# Nanobody mutations against a Chryseobacterium MmcQ/YjbR protein

The target was an MmcQ/YjbR family DNA-binding protein from Chryseobacterium sp.

Target sequence (possibly a single domain): MYEFIQKCCLAGKGVEEDYKREWDAVRYLIGGKMFALVGNYKDGRAILSLKHSPEYGIEIKERYPDIIPGYYLNKTHWSSIFIDGNVPESVVKEMISQSYDLVLKSLSKTVQREIMGV

Starting nanobody, numbered sequentially along the chain: QVQLVESGGRLVQTGGSLRLSCAASGDTDSIGWNGWFRQAPGKEREFVAAIIVFNGATYYADSVAGRFTISRDNAKNTVALQMNSLKPEDTAIYYCAAKRPLRYYSSYDYWGQGTQVTVSS

The two are predicted to dock like this:
Amino acid sequence: MYEFIQKCCLAGKGVEEDYKREWDAVRYLIGGKMFALVGNYKDGRAILSLKHSPEYGIEIKERYPDIIPGYYLNKTHWSSIFIDGNVPESVVKEMISQSYDLVLKSLSKTVQREIMGV
Amino acid sequence: QVQLVESGGRLVQTGGSLRLSCAASGDTDSIGWNGWFRQAPGKEREFVAAIIVFNGATYYADSVAGRFTISRDNAKNTVALQMNSLKPEDTAIYYCAAKRPLRYYSSYDYWGQGTQVTVSS
């Protein structure tokens, strides 16, 4: 699952990956803004935190017990996926793509054009 | 490779206290997290407590919060679980666990053999 998540996150244009030792976490950023965080839940299980619409967040958490409200993040717009859980890879990929797109659209138009090469 | 050995499990009365210890040996510099888990007969293994090696931050299961304290002696590579106000429901085999930092894409890879804690009513 880790390699799949890394592949999906890095597939977007302009993505940077870094490791934050202070958090023991891996971040994926575009234009200086985080769209994915691989971190630790309180019991040490690895979680992937992603941004989504409020409505999507409600629906996806109803369907998948292994998706919880964002851990140490805004709980309306962020959710955390247990990486060792039973969430299908297709759903994880969809959620990564949504998070990337939401964060990309939050950047200034000039920065968006620079990232996308237009 | 990391080896973990628990000690200190025994019979104790309800309301009593007990301190478990876990000694780590081998490639101990690779440890990023230590945890305690427990398993009662016929139940799944459950999380009890965790400590982050780098910053000492601690986390507890709701069932033990305020009663148990996890600590780590970095110089000795030992992890302790101080258990106060023990209840019969705390009766279980207690396992020490360790994992590497997330940059190595790790989970709890190292486990001790377990130590029995029995709380009599």
């Amino acid at each position: 699952m880790y390699e799949f998540i890394q592949k999906c996150c890095l597939a977007g244009k302009g993505v940077e990956e870094d490791y934050k030792r202070e958090w023991d976490a891996v971040r994926y950023l575009i234009g200086g803004k985080m769209f994915a965080l691989v971190g630790n839940y309180k019991d040490g299980r690895a979680i992937l935190s992603l941004k989504h619409s409020p409505e999507y967040g409600i629906e996806i958490k109803e369907r998948y017990p292994d998706i919880i409200p964002g851990y140490y993040l805004n709980k309306t717009h962020w959710s955390s996926i247990f990486i060792d859980g039973n969430v299908p890879e297709s759903v994880v990929k969809e959620m990564i793509s949504q998070s990337y797109d939401l964060v990309l659209k939050s950047l200034s138009k000039t920065v968006q054009r620079e990232i996308m090469g237009v | 490779q990391v080896q973990l050995v628990e000690s200190g499990g025994r019979l104790v009365q309800t309301g009593g206290s007990l301190r478990l210890s876990c000694a780590a040996s081998g490639d101990t510099d690779s440890i990023g997290w230590n945890g305690w888990f427990r398993q009662a007969p016929g139940k799944e293994r459950e999380f009890v407590a965790a400590i982050i090696v780098f910053n000492g931050a601690t986390y507890y299961a709701d069932s033990v919060a305020g009663r148990f304290t996890i600590s780590r002696d970095n110089a000795k590579n030992t992890v302790a679980l101080q258990m106060n106000s023990l209840k019969p429901e705390d009766t279980a085999i207690y396992y020490c666990a360790a994992k590497r930092p997330l940059r190595y894409y790790s989970s709890y890879d190292y486990w001790g053999q377990g130590t029995q804690v029995t709380v009599s009513s």

All structures and binding outcomes described here were computed, not measured.

## CDR3 and CDR1 near the target's strands

The first mutant carried Tyr108Ser in the binder's CDR3, where tyrosine had hydrogen-bonded to the backbone of target Asp43 and rested against Gly44. It was predicted to roughly match the starting design, which remained the working design. Serine made no lasting contact, and binder Trp33 shifted from target Asp24 and Asn40 toward Asp43. The tyrosine seemed dispensable, perhaps because its neighbors could rearrange.

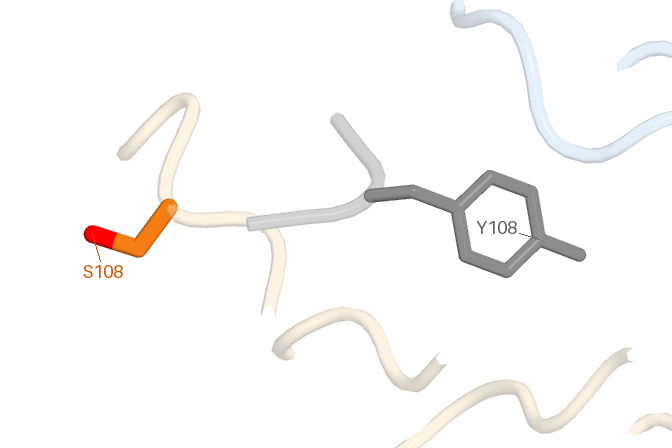
Tyr108Ser, with the old binder laid onto the new pose and no target residue near enough to draw; close-ups show the old side chain in gray, the new one in orange and target residues in blue. Here and below, any dashes link polar atoms that lie close in one sampled model; the discussion ignores those that don't recur across predictions.

Trp33Asp replaced a CDR1 tryptophan that hydrogen-bonded to target Asp24 and lay against Asn40 and Gly44. Under this mutation, predicted affinity went down. The mutant could not be placed reliably, but it had traded a broad ring for a negative charge near an acidic target residue, a probable mismatch.

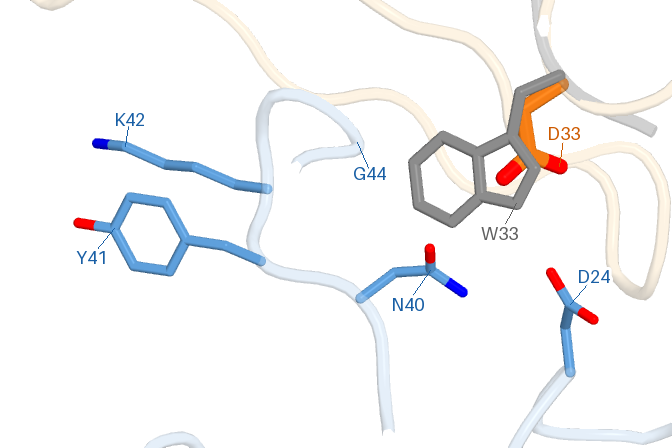
Trp33Asp laid onto the earlier design's pose, with target Asp24, Asn40 and Gly44.

Ser106Pro changed a CDR3 serine that only grazed target Tyr2. Bearing proline, the binder was predicted to bind with about the same strength, and the mutation was not kept. Its pose was uncertain, though the result suggested that the serine hydroxyl contributed little.

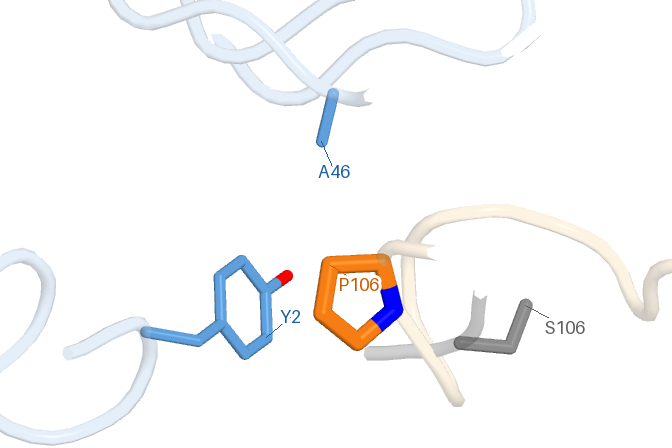
Ser106Pro with target Tyr2 and Ala46.

Leu102Glu altered a CDR3 leucine that sat among target Tyr2, Asp24, Val38, Gly39 and Asn40, its backbone hydrogen-bonded to Asp24. Introduced into the binder, glutamate compromised the computed affinity. No dependable pose emerged, but partly burying a carboxylate beside target Asp24 would likely be costly.

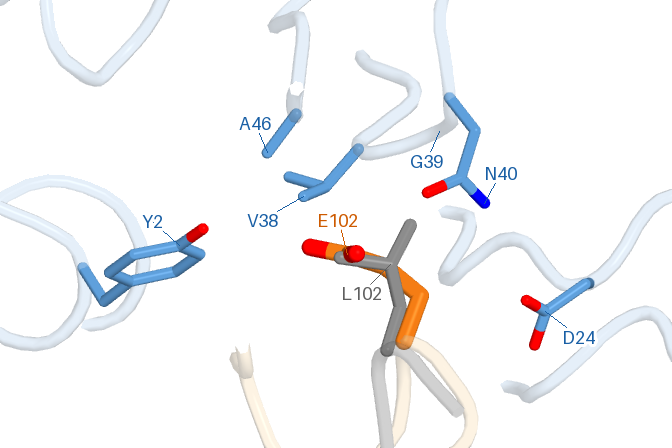
Leu102Glu with target Tyr2, Asp24, Val38, Gly39 and Asn40.

Ser106Arg returned to the binder serine that brushed target Tyr2. With arginine there, the complex was expected to be less stable. The binding geometry was unresolved. Since proline had been tolerated, arginine's length or charge was a likelier cause than the loss of serine.

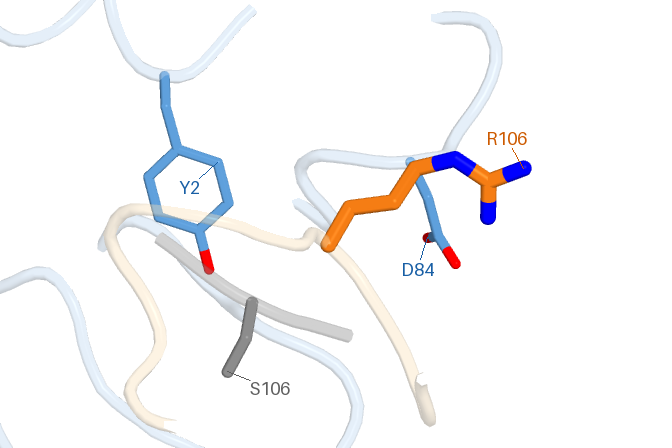
Ser106Arg laid onto the earlier design's pose, with target Tyr2 and Asp84.

## CDR2 and the neighborhood of target Asp24

Phe54Tyr added a hydroxyl to a CDR2 ring that leaned on Arg21 and Glu22, in a target helix. The prediction was about neutral for binding, and phenylalanine stayed. The mutant's contacts could not be trusted, but either ring could plausibly cover those long side chains.

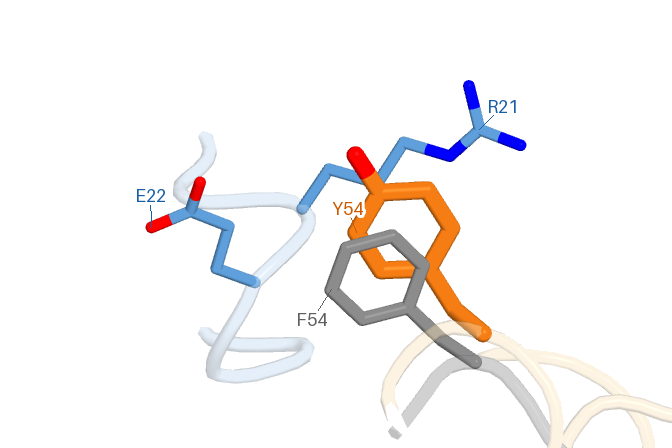
Phe54Tyr with target Arg21 and Glu22.

Trp33Ser removed the binder's indole from target Asp24, Asn40 and Gly44. The working design was predicted to remain the better binder. The mutant lacked a reliable pose. Because serine is uncharged, repulsion alone could not explain the losses at this position, and the missing ring probably mattered.

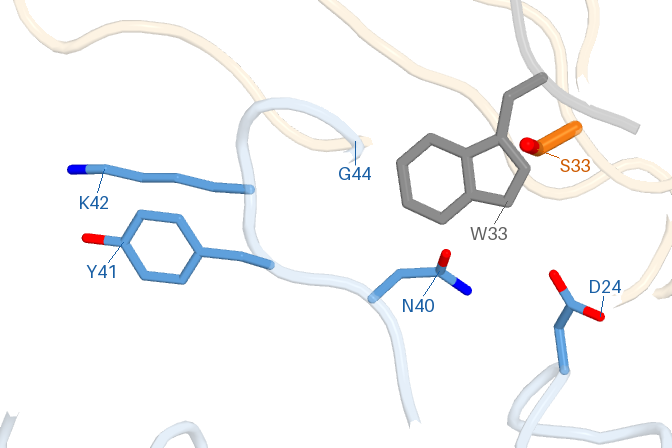
Trp33Ser with target Asp24, Asn40 and Gly44.

Leu102Phe put an aromatic ring where binder leucine had nestled against target Tyr2, Asp24 and the Val38 to Asn40 strand. Computed affinity fell. No pose was convincing, but hydrophobicity alone seemed insufficient, and a wide, flat ring may have fitted the space poorly.

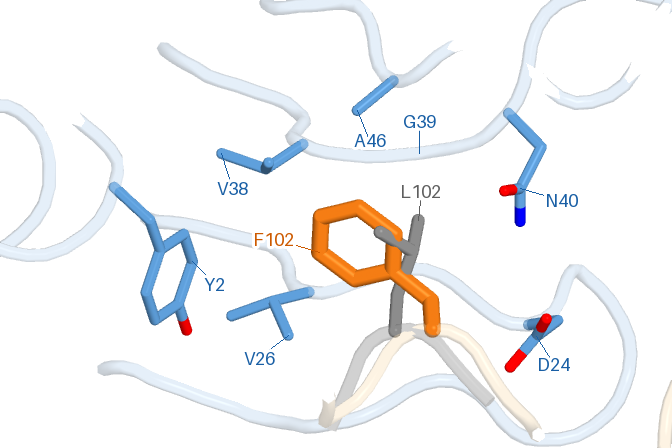
Leu102Phe with target Tyr2, Asp24, Val26, Val38 and Asn40.

Val53Ile enlarged a CDR2 residue that had no consistent contact with the target. The mutant was predicted to bind about as strongly as before, so valine was retained. Isoleucine did not engage the target either, which likely explained the indifference. Binder Trp33 lost its hydrogen bond to target Asp24 and its contact with Asn40, at no evident cost.

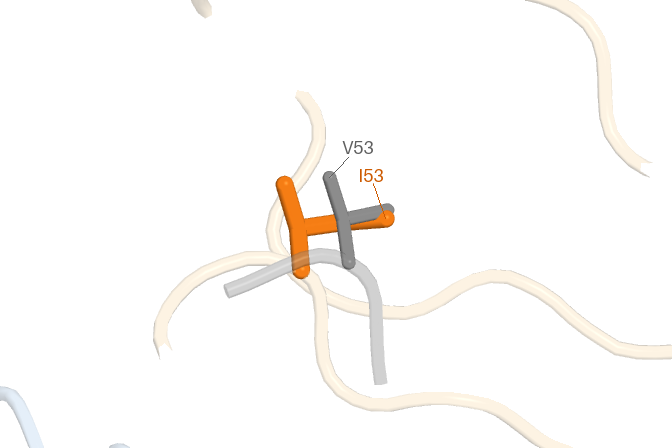
Val53Ile, with no target residue near enough to draw.

## CDR3 against target Gly44 and Val38

Tyr108Thr exchanged the binder tyrosine at target Asp43 and Gly44 for a small, branched residue. Predicted affinity was roughly conserved, and the working design stood. The pose was doubtful, but the outcome agreed with the serine mutant in suggesting that this position did not require a ring.

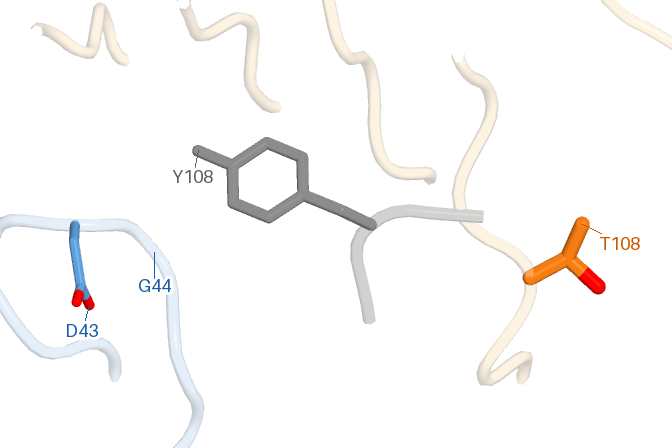
Tyr108Thr laid onto the earlier design's pose, with target Asp43 and Gly44.

Tyr108Trp enlarged the same binder ring, which touched target Gly44 and hydrogen-bonded to the Asp43 backbone. The modelled complex became more stable, and this mutant became the working design. Tryptophan preserved both interactions, while binder Lys99 lost its hydrogen bond to the target's Gly44 backbone. An indole may have covered the exposed backbone better, although the contacts themselves did not explain the gain.

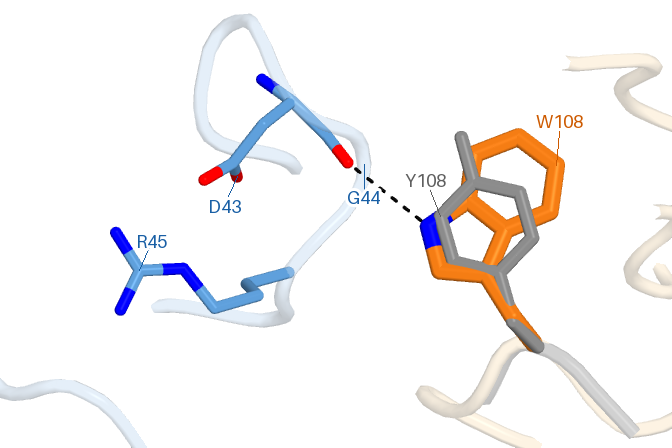
Tyr108Trp with target Asp43, Gly44 and Arg45.

Leu102His replaced the binder leucine that now touched target Tyr2, Val38 and Gly39, along with Asp24, its backbone hydrogen-bond partner. The prediction counted it a loss for binding. Its placement was unclear, but after glutamate and phenylalanine, a polar ring fitted the inference that the site preferred aliphatic side chains.

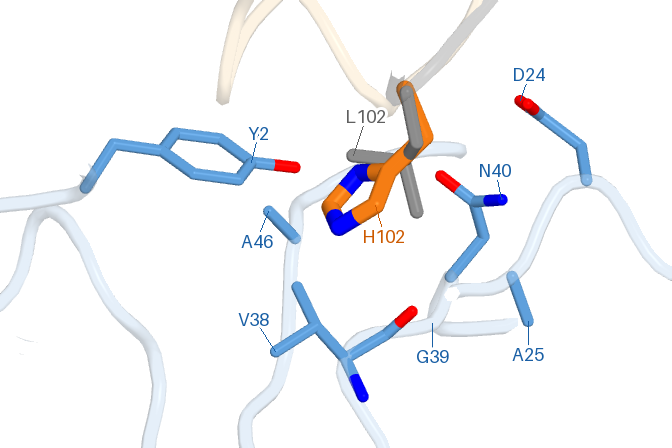
Leu102His with target Tyr2, Asp24, Val38 and Gly39.

## CDR2 between target Glu22 and Lys42

Ile52Asn changed a CDR2 isoleucine that made no persistent contact with the target. The mutant was predicted to outperform the working design and replaced it, carrying Trp108 along. Asparagine hydrogen-bonded to the backbone of target Glu22. Binder Phe54 also reached target Asp24, while binder Trp33 left target Gly44. The amide probably helped by satisfying a backbone group that isoleucine's side chain could not bond to.

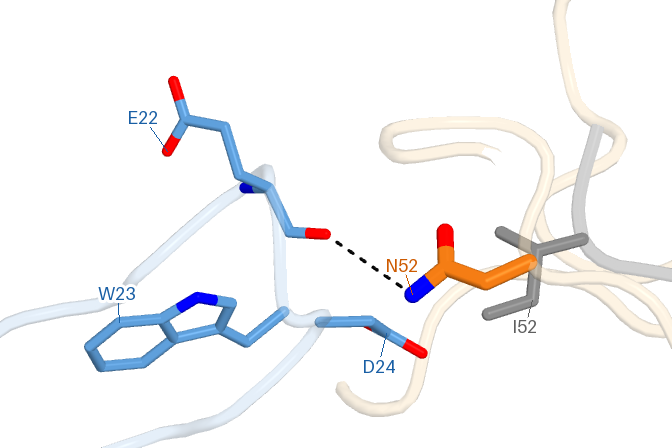
Ile52Asn with target Glu22, Trp23 and Asp24.

Asn55Asp altered a nearby CDR2 asparagine that, in the working design, lay against target Glu22 and hydrogen-bonded to its backbone. Predicted affinity dropped sharply, and no credible pose was found. Aspartate has nearly the same shape, so chemistry was the likely cause: it removed a hydrogen-bond donor and brought negative charge up to a glutamate.

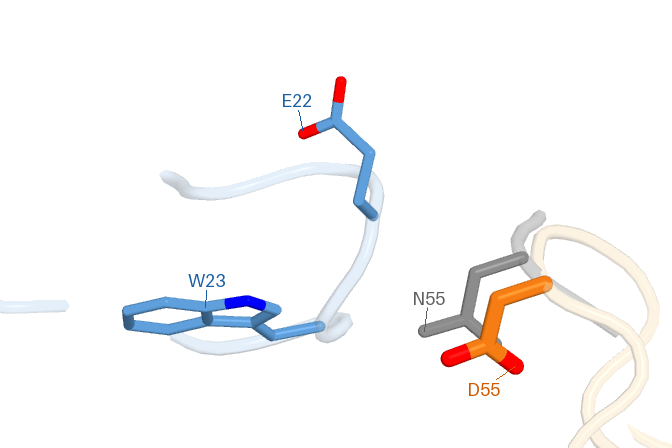
Asn55Asp with target Glu22 and Trp23.

Tyr59Leu removed a CDR2 ring that contacted Lys42 and Tyr72 in the target's loops. With leucine, the binder was expected to bind less strongly. Leucine still touched target Lys42 but missed Tyr72. Binder Phe47 lost target Lys42, and binder Asn52 and Phe54 lost their hold on target Glu22, though binder Leu102 gained target Asn40. The tyrosine may have helped seat the whole of CDR2.

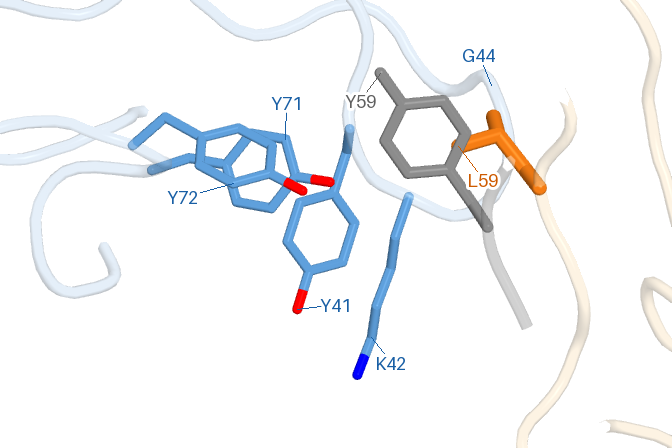
Tyr59Leu with target Lys42, Tyr71 and Tyr72.

## CDR1 and CDR3 from target Asp24 to Gly44

Trp33Phe substituted a smaller aromatic for the binder tryptophan, which now lay against target Asp24 and Asn40 and hydrogen-bonded to Asp24. The computed affinity was severely compromised, and the pose could not be settled. Phenylalanine lacks both the indole's breadth and its NH donor. Since other mutants had lost that hydrogen bond without penalty, the indole's size and shape probably mattered too.

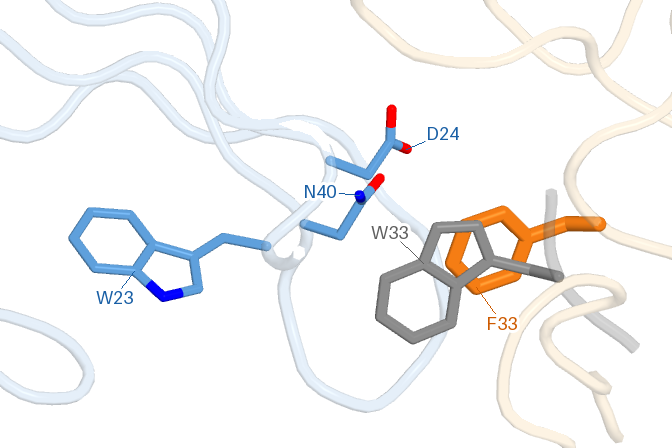
Trp33Phe with target Trp23, Asp24 and Asn40.

Leu102Ile moved the branch point of a binder side chain that by then touched target Val38 and Gly39, with its backbone bonded to Asp24. The complex was predicted to be more stable, and the mutation joined Asn52 and Trp108 in the working design. Isoleucine kept the backbone bond and gave up target Val38, but fitted against target Asp24, Ala25, Gly39, Asn40 and Ala46. It likely matched the surface more closely while remaining aliphatic.

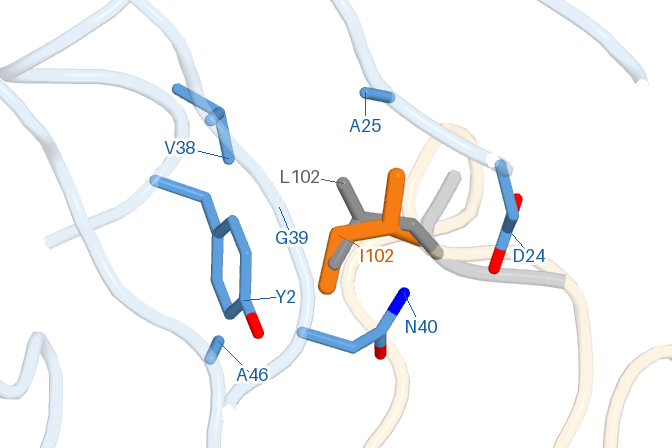
Leu102Ile with target Asp24, Ala25, Val38, Gly39, Asn40 and Ala46.

Trp108His shrank the binder ring that covered target Asp43 and Gly44 and hydrogen-bonded to the Asp43 backbone. It came out about neutral for predicted binding, and tryptophan was kept. Histidine had no stable contact. Binder Trp33 moved from target Asp24 and Asn40 to Asp43 and Gly44, and binder Tyr105 gained a hydrogen bond to target Asp84. As with serine, rearrangement may have compensated.

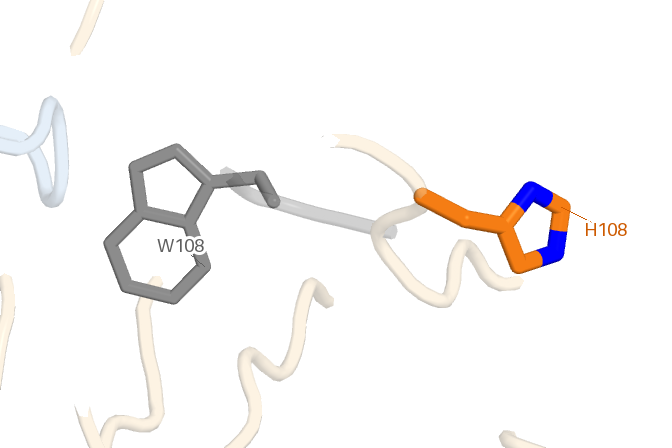
Trp108His, with the old binder laid onto the new pose and no target residue near enough to draw.

## The whole interface

The best design combined Ile52Asn, Leu102Ile and Tyr108Trp. It was predicted to bind far better than the starting nanobody, with moderate confidence in the modelled interface.

Final sequence: QVQLVESGGRLVQTGGSLRLSCAASGDTDSIGWNGWFRQAPGKEREFVAAINVFNGATYYADSVAGRFTISRDNAKNTVALQMNSLKPEDTAIYYCAAKRPIRYYSSWDYWGQGTQVTVSS

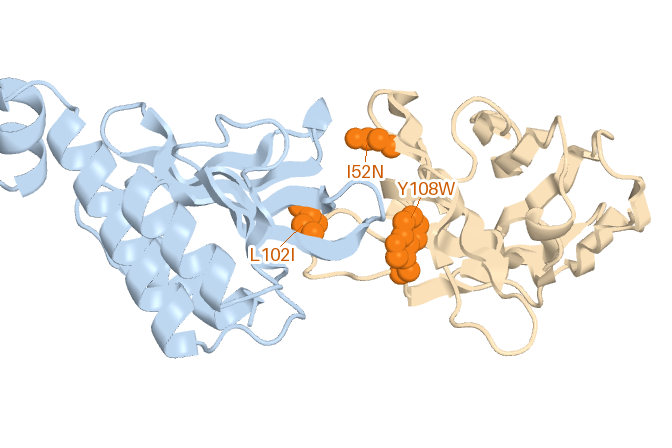
The final complex, with the target in pale blue, the binder in pale orange and the side chains that differ from the start as orange spheres.

## What the target wants from a binder

The predictions favored an interface built around target Asp24 and the strand holding Gly39 and Asn40. Binder position 33 needed tryptophan, with aspartate, serine and phenylalanine all disfavored. Position 102 needed a branched aliphatic side chain, isoleucine ahead of leucine, and did not tolerate glutamate or the rings tried.

At target Glu22, the predictions favored neutral amides at binder positions 52 and 55, both bonding to the target backbone, and accepted phenylalanine or tyrosine at 54. Beside target Lys42, tyrosine was preferred to leucine at binder position 59. Binder Asp62 formed a salt bridge with that lysine in the final model but was never varied.

Binder position 108 was permissive: tryptophan improved on tyrosine in predicted binding, yet histidine later roughly matched it. Position 53 accepted valine or isoleucine, and 106 accepted serine or proline. The predictions argued for avoiding arginine at 106, smaller residues at 33, and acidic side chains facing target Glu22 or Asp24.